Edits to a nanobody against a Bacteroidota rhodanese-like protein

An aspartate in a loop of the target faces a pair of arginines on the starting nanobody, with strands of the target running to either side. The target is a rhodanese-like domain-containing protein from Bacteroidota, and the sequence may represent just one domain. All structures and binding effects here are model predictions, so experiments might show something different.

Target sequence: MDSFFKDFGNIINGITHLSPKEAYQLCLKGAILLDVRLEIMASYKSFDVPEYLHCHHQEISNYFDRLPKNRPIIVADAVGLRSKEVVIFLIDNGFTIIANLAGGITDWEKDGLPMVVDNKQRLTGSCMCQLRAWGKKSN

Starting nanobody (VHH): EVQLVESGGGLVQTGDSLRLSCAASGSISSNSRMAWFRQAPGKQRELVARVINPARIFYADFAKVRFTISRDTAKQTVYLQMSSLRPEDTAVYYCAVNRVPGYYWGQGTQVTVSS

Predicted structure:
């Protein structure tokens, strides 16, 4: 059907999974990166790519009709698991040029790929602060 | 809601310069991604340039040398300075800001470059 992702990534159960380096290259060639993490996490650290959109994964079913179905889309989350579920949902709703970011923003950061960081968000709700609150409650 | 209003388009000759402006109404964050796109007749809309802040700017290859994007956060305005215009730059130019989900788009401003 569509060859935009054909020579890239690994295909598992009909879903294309792209490495961060492949995904970045494809974003430079016109793919849209769709970040489905929590807004507070995306506000602190996100992807520095030409075309970037954010929609939390729980809101995708309410807003997917506003996404461009004729454009290549790479879906990303923290580690690549929730974003895979979103890819499946979007395929079921008529998206044909779509892939998952394997390893999410975690592996993107490990690979040293470009990021947008807003240090002002560190003090008001950084990922580390949320993780510490979660751990304290467990004790 | 956010509304975007472009201005500055027009008919010019090859080699001329134009400055496009796009003012946003409504609240947008200083870290939102603002962009210019263009669409020539019969072609897909394509990214020209995107700005977050002065350190985070992207240009399409055709725009790298001849176009400059800038942003005035206080005025919620993004600009596109176009120089050395060519007939192939003829298109409707759209301002955009990313919002959940998708882009908010302006109405577009026509740029026509005669030979």
């Amino acid at each position: 059907m569509d060859s935009f992702f054909k020579d890239f990534g690994n295909i598992i159960n009909g879903i294309t999974h792209l490495s961060p380096k492949e995904a970045y290259q494809l974003c430079l060639k016109g793919a849209i990166l769709l970040d489905v993490r929590l807004e507070i996490m995306a506000s602190y650290k996100s992807f520095d790519v030409p075309e970037y959109l954010h929609c939390h994964h729980q809101e995708i079913s309410n807003y997917f009709d506003r996404l461009p179905k004729n454009r290549p889309i790479i879906v990303a989350d923290a580690v690549g698991l929730r974003s895979k579920e979103v890819v499946i949902f979007l395929i079921d709703n008529g998206f044909t040029i779509i892939a998952n970011l394997a390893g999410g923003i975690t592996d993107w950061e490990k690979d040293g790929l470009p990021m947008v960081v807003d240090n002002k968000q560190r003090l008001t709700g950084s990922c580390m602060c949320q993780l510490r609150a979660w751990g304290k409650k467990s004790n | 809601e956010v509304q975007l209003v472009e201005s500055g388009g027009g008919l010019v000759q090859t080699g001329d310069s134009l400055r496009l402006s796009c003012a946003a109404s409504g609240s947008i964050s200083s870290n939102s991604r603002m962009a210019w796109f263009r669409q020539a007749p019969g072609k897909q809309r394509e990214l020209v340039a995107r700005v977050i802040n002065p350190a985070r700017i992207f240009y399409a290859d055709f725009a790298k040398v001849r176009f400059t994007i800038s942003r005035d956060t206080a005025k919620q305005t993004v600009y596109l300075q176009m120089s050395s215009l060519r007939p192939e730059d003829t298109a409707v130019y759209y301002c955009a800001v990313n919002r959940v989900p998708g882009y908010y788009w302006g109405q577009g401003t026509q740029v026509t470059v005669s030979s």

Residues are numbered sequentially along each chain, not by an antibody scheme. Each round tests an edit to the binder against the incumbent, the best design so far.

Round 1. Is the Gly102Ala variant a stronger binder?

Prediction: Yes, it is computed to be stronger. Gly102, in the binder's CDR3 loop, only grazes target Leu53, and alanine adds a similarly light touch on Arg66. So little new contact hardly explains the gain, though alanine may steady the loop by restricting its backbone. The variant becomes the incumbent.

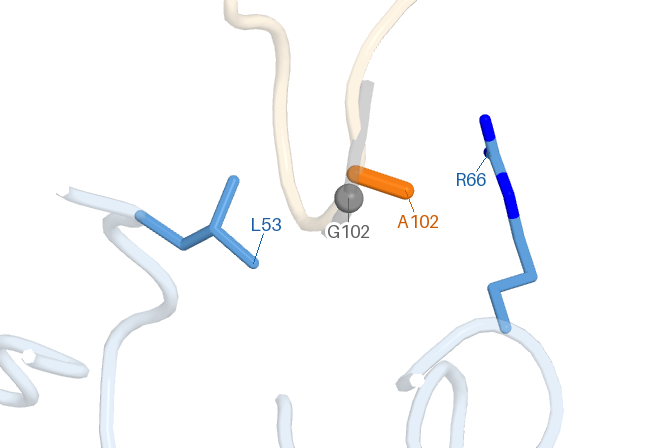
Gly102Ala near target Leu53 and Arg66, with the old side chain in gray, the new one in orange and target residues in blue. Here and below, any dashes link polar atoms that lie close in one sampled model; some don't hold up in repeat predictions, and the text doesn't count them.

Round 2. Would Tyr104Phe disrupt binding to the target?

Prediction: No, modelled binding looks undisturbed. Tyr104 of CDR3 just brushes target Arg66, and phenylalanine makes no lasting contact with the target. The hydroxyl seems to contribute little, but removing it brings no advantage, so the incumbent keeps tyrosine.

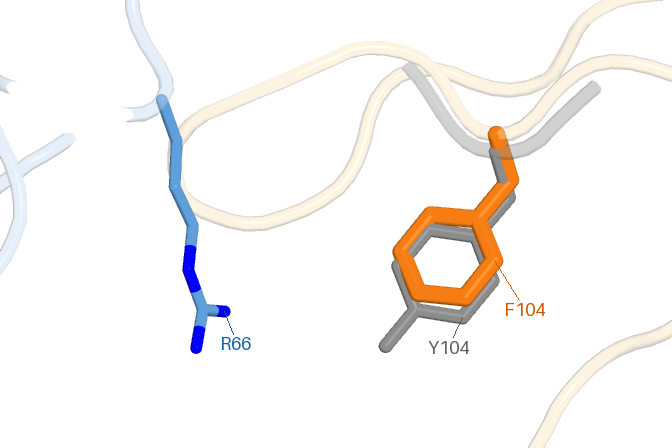
Tyr104Phe beside target Arg66.

Round 3. Would you expect Arg33Lys to help this binder engage the target?

Prediction: No, it is expected to hinder engagement severely. Arg33 in CDR1 hydrogen-bonds to target Ser46 and the backbone of Phe47, and lies against Tyr52. Lysine keeps only the Phe47 bond. The binder also shifts, breaking the bonds from its Asn31 to target Asp118 and from its Arg50 to the Val49 backbone, and parting its Pro101 from target Tyr63. Positive charge alone appears insufficient, probably because arginine's flat guanidinium group can bridge acceptors while resting on an aromatic ring. Arg33 stays.

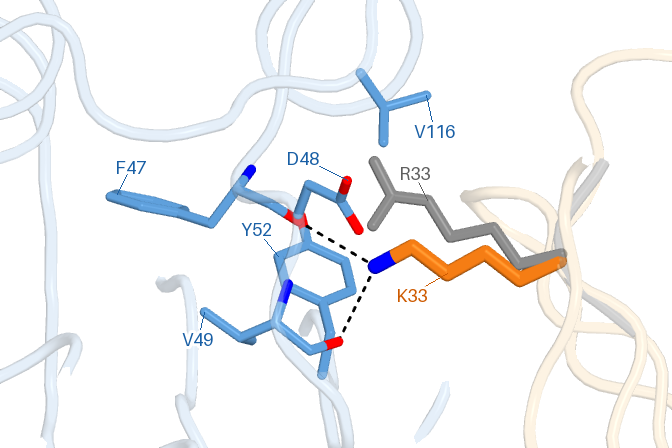
Arg33Lys with target Phe47, Asp48, Val49, Tyr52 and Val116, the old binder laid onto the new pose.

Round 4. Does Arg50Lys reduce the binder's affinity for the target?

Prediction: Yes, it sharply reduces predicted affinity. Arg50 in CDR2 forms a salt bridge with target Asp48 and a hydrogen bond to the backbone of neighbouring Val49. With lysine, the binder cannot be placed reliably on the target. Lysine retains the charge, but it may lack the reach and spread of donors to serve both partners. The edit is dropped.

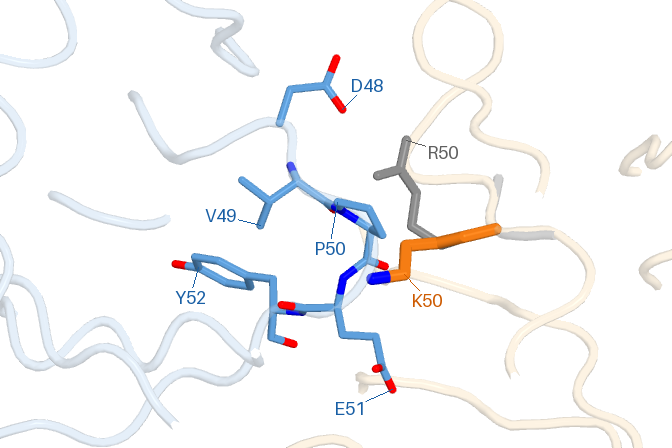
Arg50Lys near target residues Asp48 to Tyr52, the variant laid onto the earlier design's pose.

Round 5. True or false: with Arg50Ser, the binder no longer binds the target as well as the incumbent.

Prediction: True, it is modelled to bind far less well. No dependable binding arrangement emerges. Serine is uncharged and presumably much too short to take over the links to target Asp48 and Val49. The incumbent is unchanged.

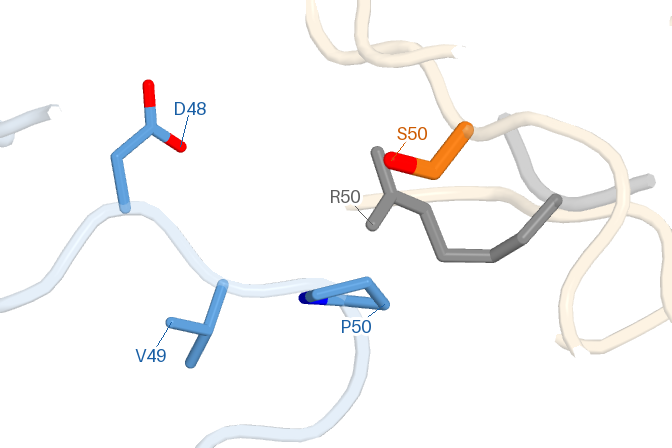
Arg50Ser with target Asp48, Val49 and Pro50.

Round 6. Is the Phe58Val variant a stronger binder?

Prediction: Yes, the model favors it as stronger. Phe58 in CDR2 rests on target Leu28 and Pro50, while valine keeps only Pro50, and the binder settles into a different position. Its Ser29 now hydrogen-bonds to target Asp118, its Asn31 switches from Asp118 to the Val117 backbone, and its Arg33 gains contact with Val116. Meanwhile, binder Phe37 leaves target Glu51 and binder Pro101 leaves Tyr63.

The smaller hydrophobic side chain may allow a better overall fit despite covering less of the target itself. The new incumbent carries Gly102Ala/Phe58Val.

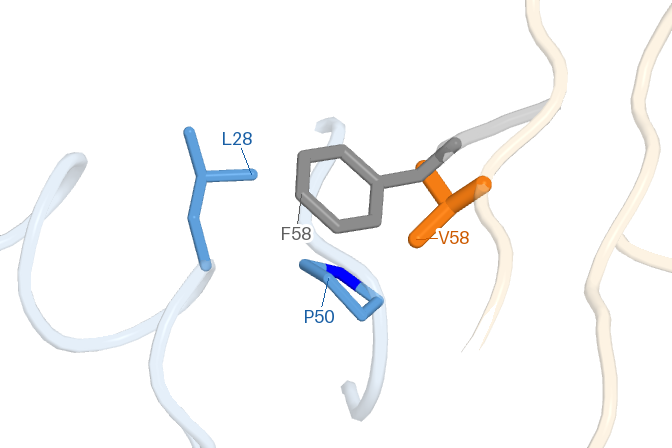
Phe58Val with target Leu28 and Pro50.

Round 7. Would Val100Tyr disrupt binding to the target?

Prediction: Yes, computed binding is badly disrupted. In the incumbent, Val100 of CDR3 nestles among target Ala42, Ser43, Tyr52 and His54, where a helix meets a strand. The tyrosine variant has no trustworthy placement. That space probably suits a compact hydrophobic group and cannot take a long aromatic one. Valine is retained.

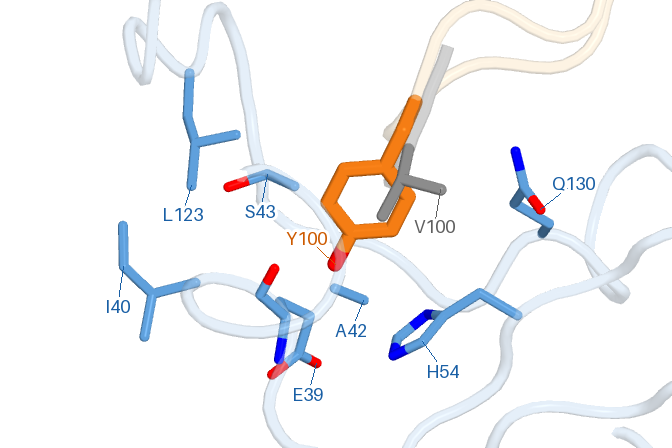
Val100Tyr among target residues including Glu39, Ala42, Ser43 and His54.

Round 8. Would you expect Asn31Ile to help this binder engage the target?

Prediction: No, it should greatly hinder engagement in the model. Asn31 of CDR1 hydrogen-bonds to the backbone of target Val117, and with isoleucine the docking becomes uncertain. Isoleucine's side chain cannot make that bond, and its branched bulk may fit poorly against this polar edge or distort the loop. The edit is not kept.

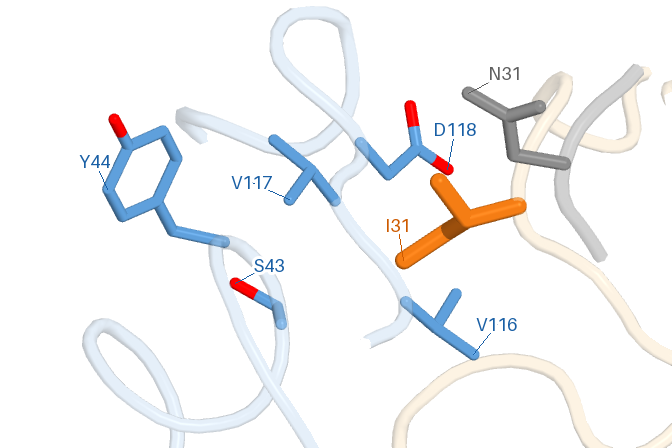
Asn31Ile near target Ser43, Tyr44, Val116, Val117 and Asp118, the variant laid onto the earlier design's pose.

Round 9. Does Pro101Phe reduce the binder's affinity for the target?

Prediction: Yes, expected affinity falls steeply. Pro101 in CDR3 sits against target Glu39, whereas the phenylalanine variant finds no convincing way to bind. Proline's ring restrains the backbone, so replacing it may disturb the loop that also presents Val100. The incumbent stands.

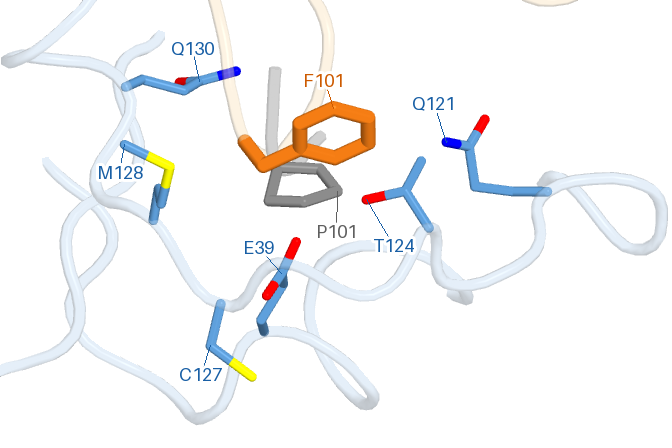
Pro101Phe among target residues including Glu39, Cys127, Met128 and Gln130.

Round 10. True or false: with Tyr103Pro, the binder no longer binds the target as well as the incumbent.

Prediction: True, its predicted binding is much weaker. Tyr103 of CDR3 spreads across target Leu53, Gln130 and Trp134, and with proline the model cannot settle on a complex. Losing a broad ring from this largely hydrophobic patch is a likely cause, although proline could also bend the loop unfavorably. Tyrosine stays.

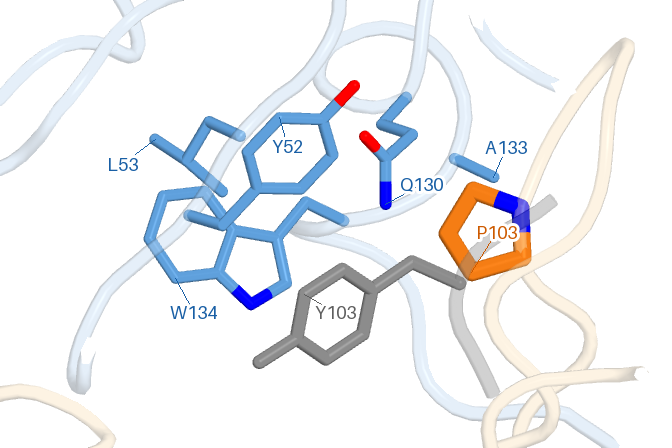
Tyr103Pro with target Tyr52, Leu53, Gln130, Ala133 and Trp134.

Round 11. Is the Arg99Gln variant a stronger binder?

Prediction: Yes, it is predicted to be stronger. Arg99 in CDR3 lies along target Gln121 and hydrogen-bonds to it, while glutamine merely skims Gln130. Elsewhere, binder Pro101 gains contact with target Leu123, and binder Asn31 trades its Val117 backbone bond for contact with Asp118.

The edited residue's own contacts do not explain the gain. A shorter, neutral side chain may let the loop seat better, or relieve repulsion from nearby target Lys120. The incumbent now carries Gly102Ala/Phe58Val/Arg99Gln.

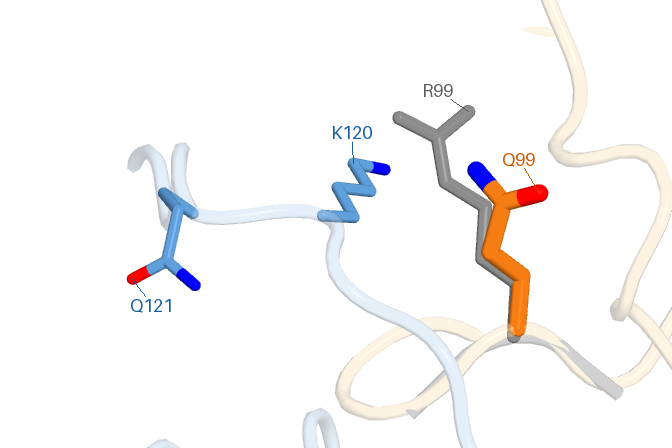
Arg99Gln near target Lys120 and Gln121.

Round 12. Would Asn98Leu disrupt binding to the target?

Prediction: Yes, modelled binding is heavily disrupted. Asn98 of CDR3 hydrogen-bonds to the backbone of target Tyr52 and to Gln130, linking a strand and a helix. The leucine variant's position on the target is unresolved. Leucine is similar in shape but has no polar tip, which suggests that these bonds matter more than filling the space. The edit is discarded.

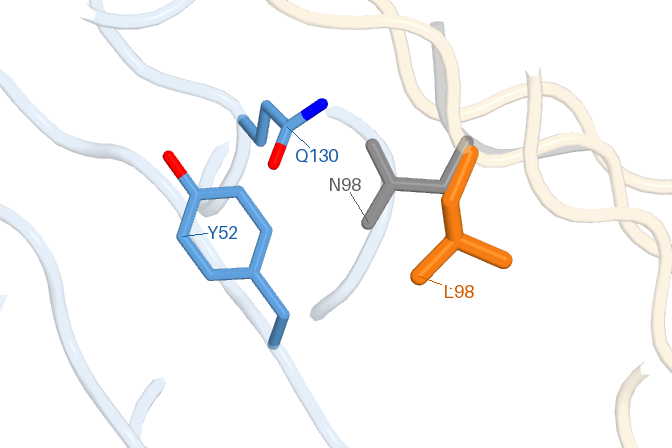
Asn98Leu with target Tyr52 and Gln130, the variant laid onto the earlier design's pose.

Round 13. Would you expect Pro101Leu to help this binder engage the target?

Prediction: No, engagement is expected to suffer greatly. Binder Pro101 now fits against target Glu39, Leu123 and Cys127, and leucine yields no credible complex. A flexible aliphatic group fails as the aromatic one did, so hydrophobicity alone seems insufficient. Proline remains.

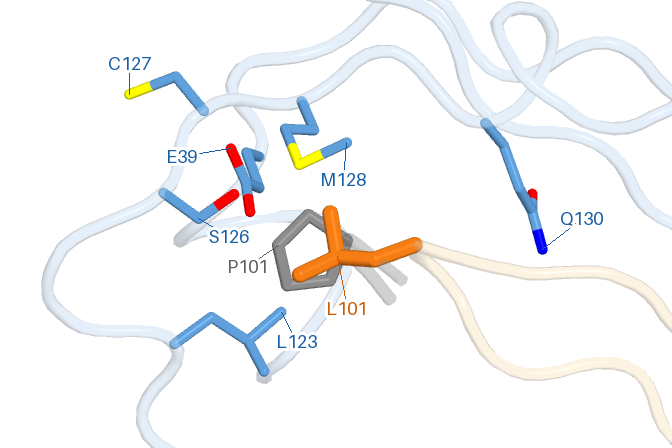
Pro101Leu among target residues including Glu39, Leu123 and Cys127.

Round 14. Does Arg50Tyr reduce the binder's affinity for the target?

Prediction: Yes, computed affinity drops markedly. Tyrosine cannot reproduce arginine's salt bridge to target Asp48, and the variant cannot be docked with any certainty. Taken with lysine and serine, this suggests that the Asp48–Val49 loop needs arginine's particular combination of charge, length and hydrogen-bond geometry. Arg50 is kept.

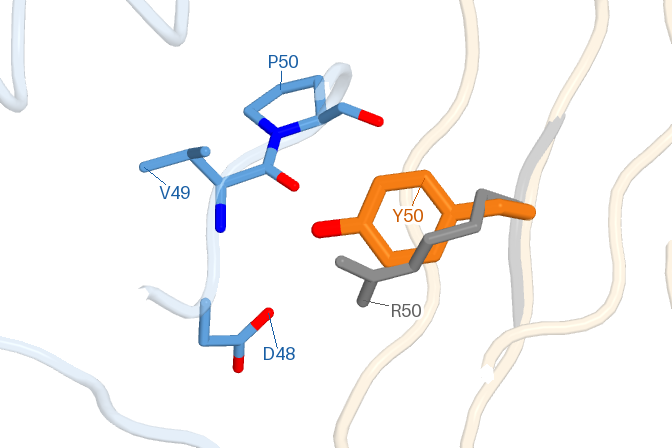
Arg50Tyr with target Asp48, Val49 and Pro50, the variant laid onto the earlier design's pose.

Round 15. True or false: with Pro101Val, the binder no longer binds the target as well as the incumbent.

Prediction: True, it is predicted to bind far less well. The model gives no reliable arrangement to replace proline's fit against target Glu39, Leu123 and Cys127. Valine is close to proline in size, so excess bulk is unlikely to explain all the losses here. Proline's ring shape and backbone restraint are the more plausible requirement, and the incumbent holds.

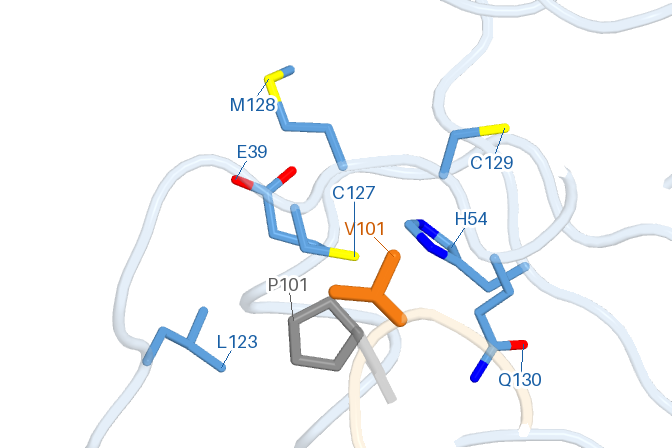
Pro101Val among target residues including Glu39, His54, Leu123 and Cys127.

The best design overall is Gly102Ala/Phe58Val/Arg99Gln. It is predicted to bind far better than the starting nanobody, and its interface is modelled with confidence.

Final sequence: EVQLVESGGGLVQTGDSLRLSCAASGSISSNSRMAWFRQAPGKQRELVARVINPARIVYADFAKVRFTISRDTAKQTVYLQMSSLRPEDTAVYYCAVNQVPAYYWGQGTQVTVSS

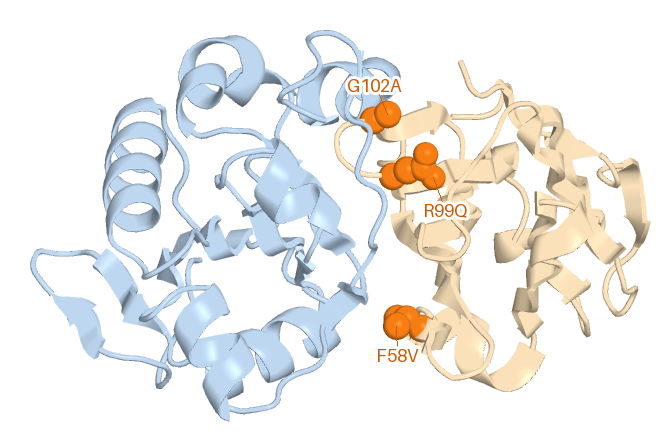
The whole final complex, with the target in pale blue, the binder in pale orange and side chains that differ from the start as orange spheres.

Against this target, the predictions favor arginine at binder position 50, for target Asp48 and the Val49 backbone, and at 33, for Ser46, Phe47, Tyr52 and Val116. In CDR3 they favor a small amide at 98 to link Tyr52 and Gln130, compact valine at 100 beside Ala42 and His54, proline at 101 against Glu39, Leu123 and Cys127, and an aromatic ring at 103 over Leu53 and Trp134. Polar asparagine is preferred at 31, near target Asp118. Binder Arg56 also pairs with Asp48, and Ser29, Gln44, Arg45, Leu47 and Trp105 add contacts, but these positions are untested.

The predicted gains come from beside these anchors: valine at 58 over target Pro50, neutral glutamine at 99, and alanine at 102, whose backbone bonds to target Gln130 in the final design. Position 104 tolerates tyrosine or phenylalanine. The predictions argue against treating lysine as a stand-in for either tested anchoring arginine, making the asparagines at 31 and 98 hydrophobic, putting a large ring at 100, replacing Pro101 or moving to proline at 103.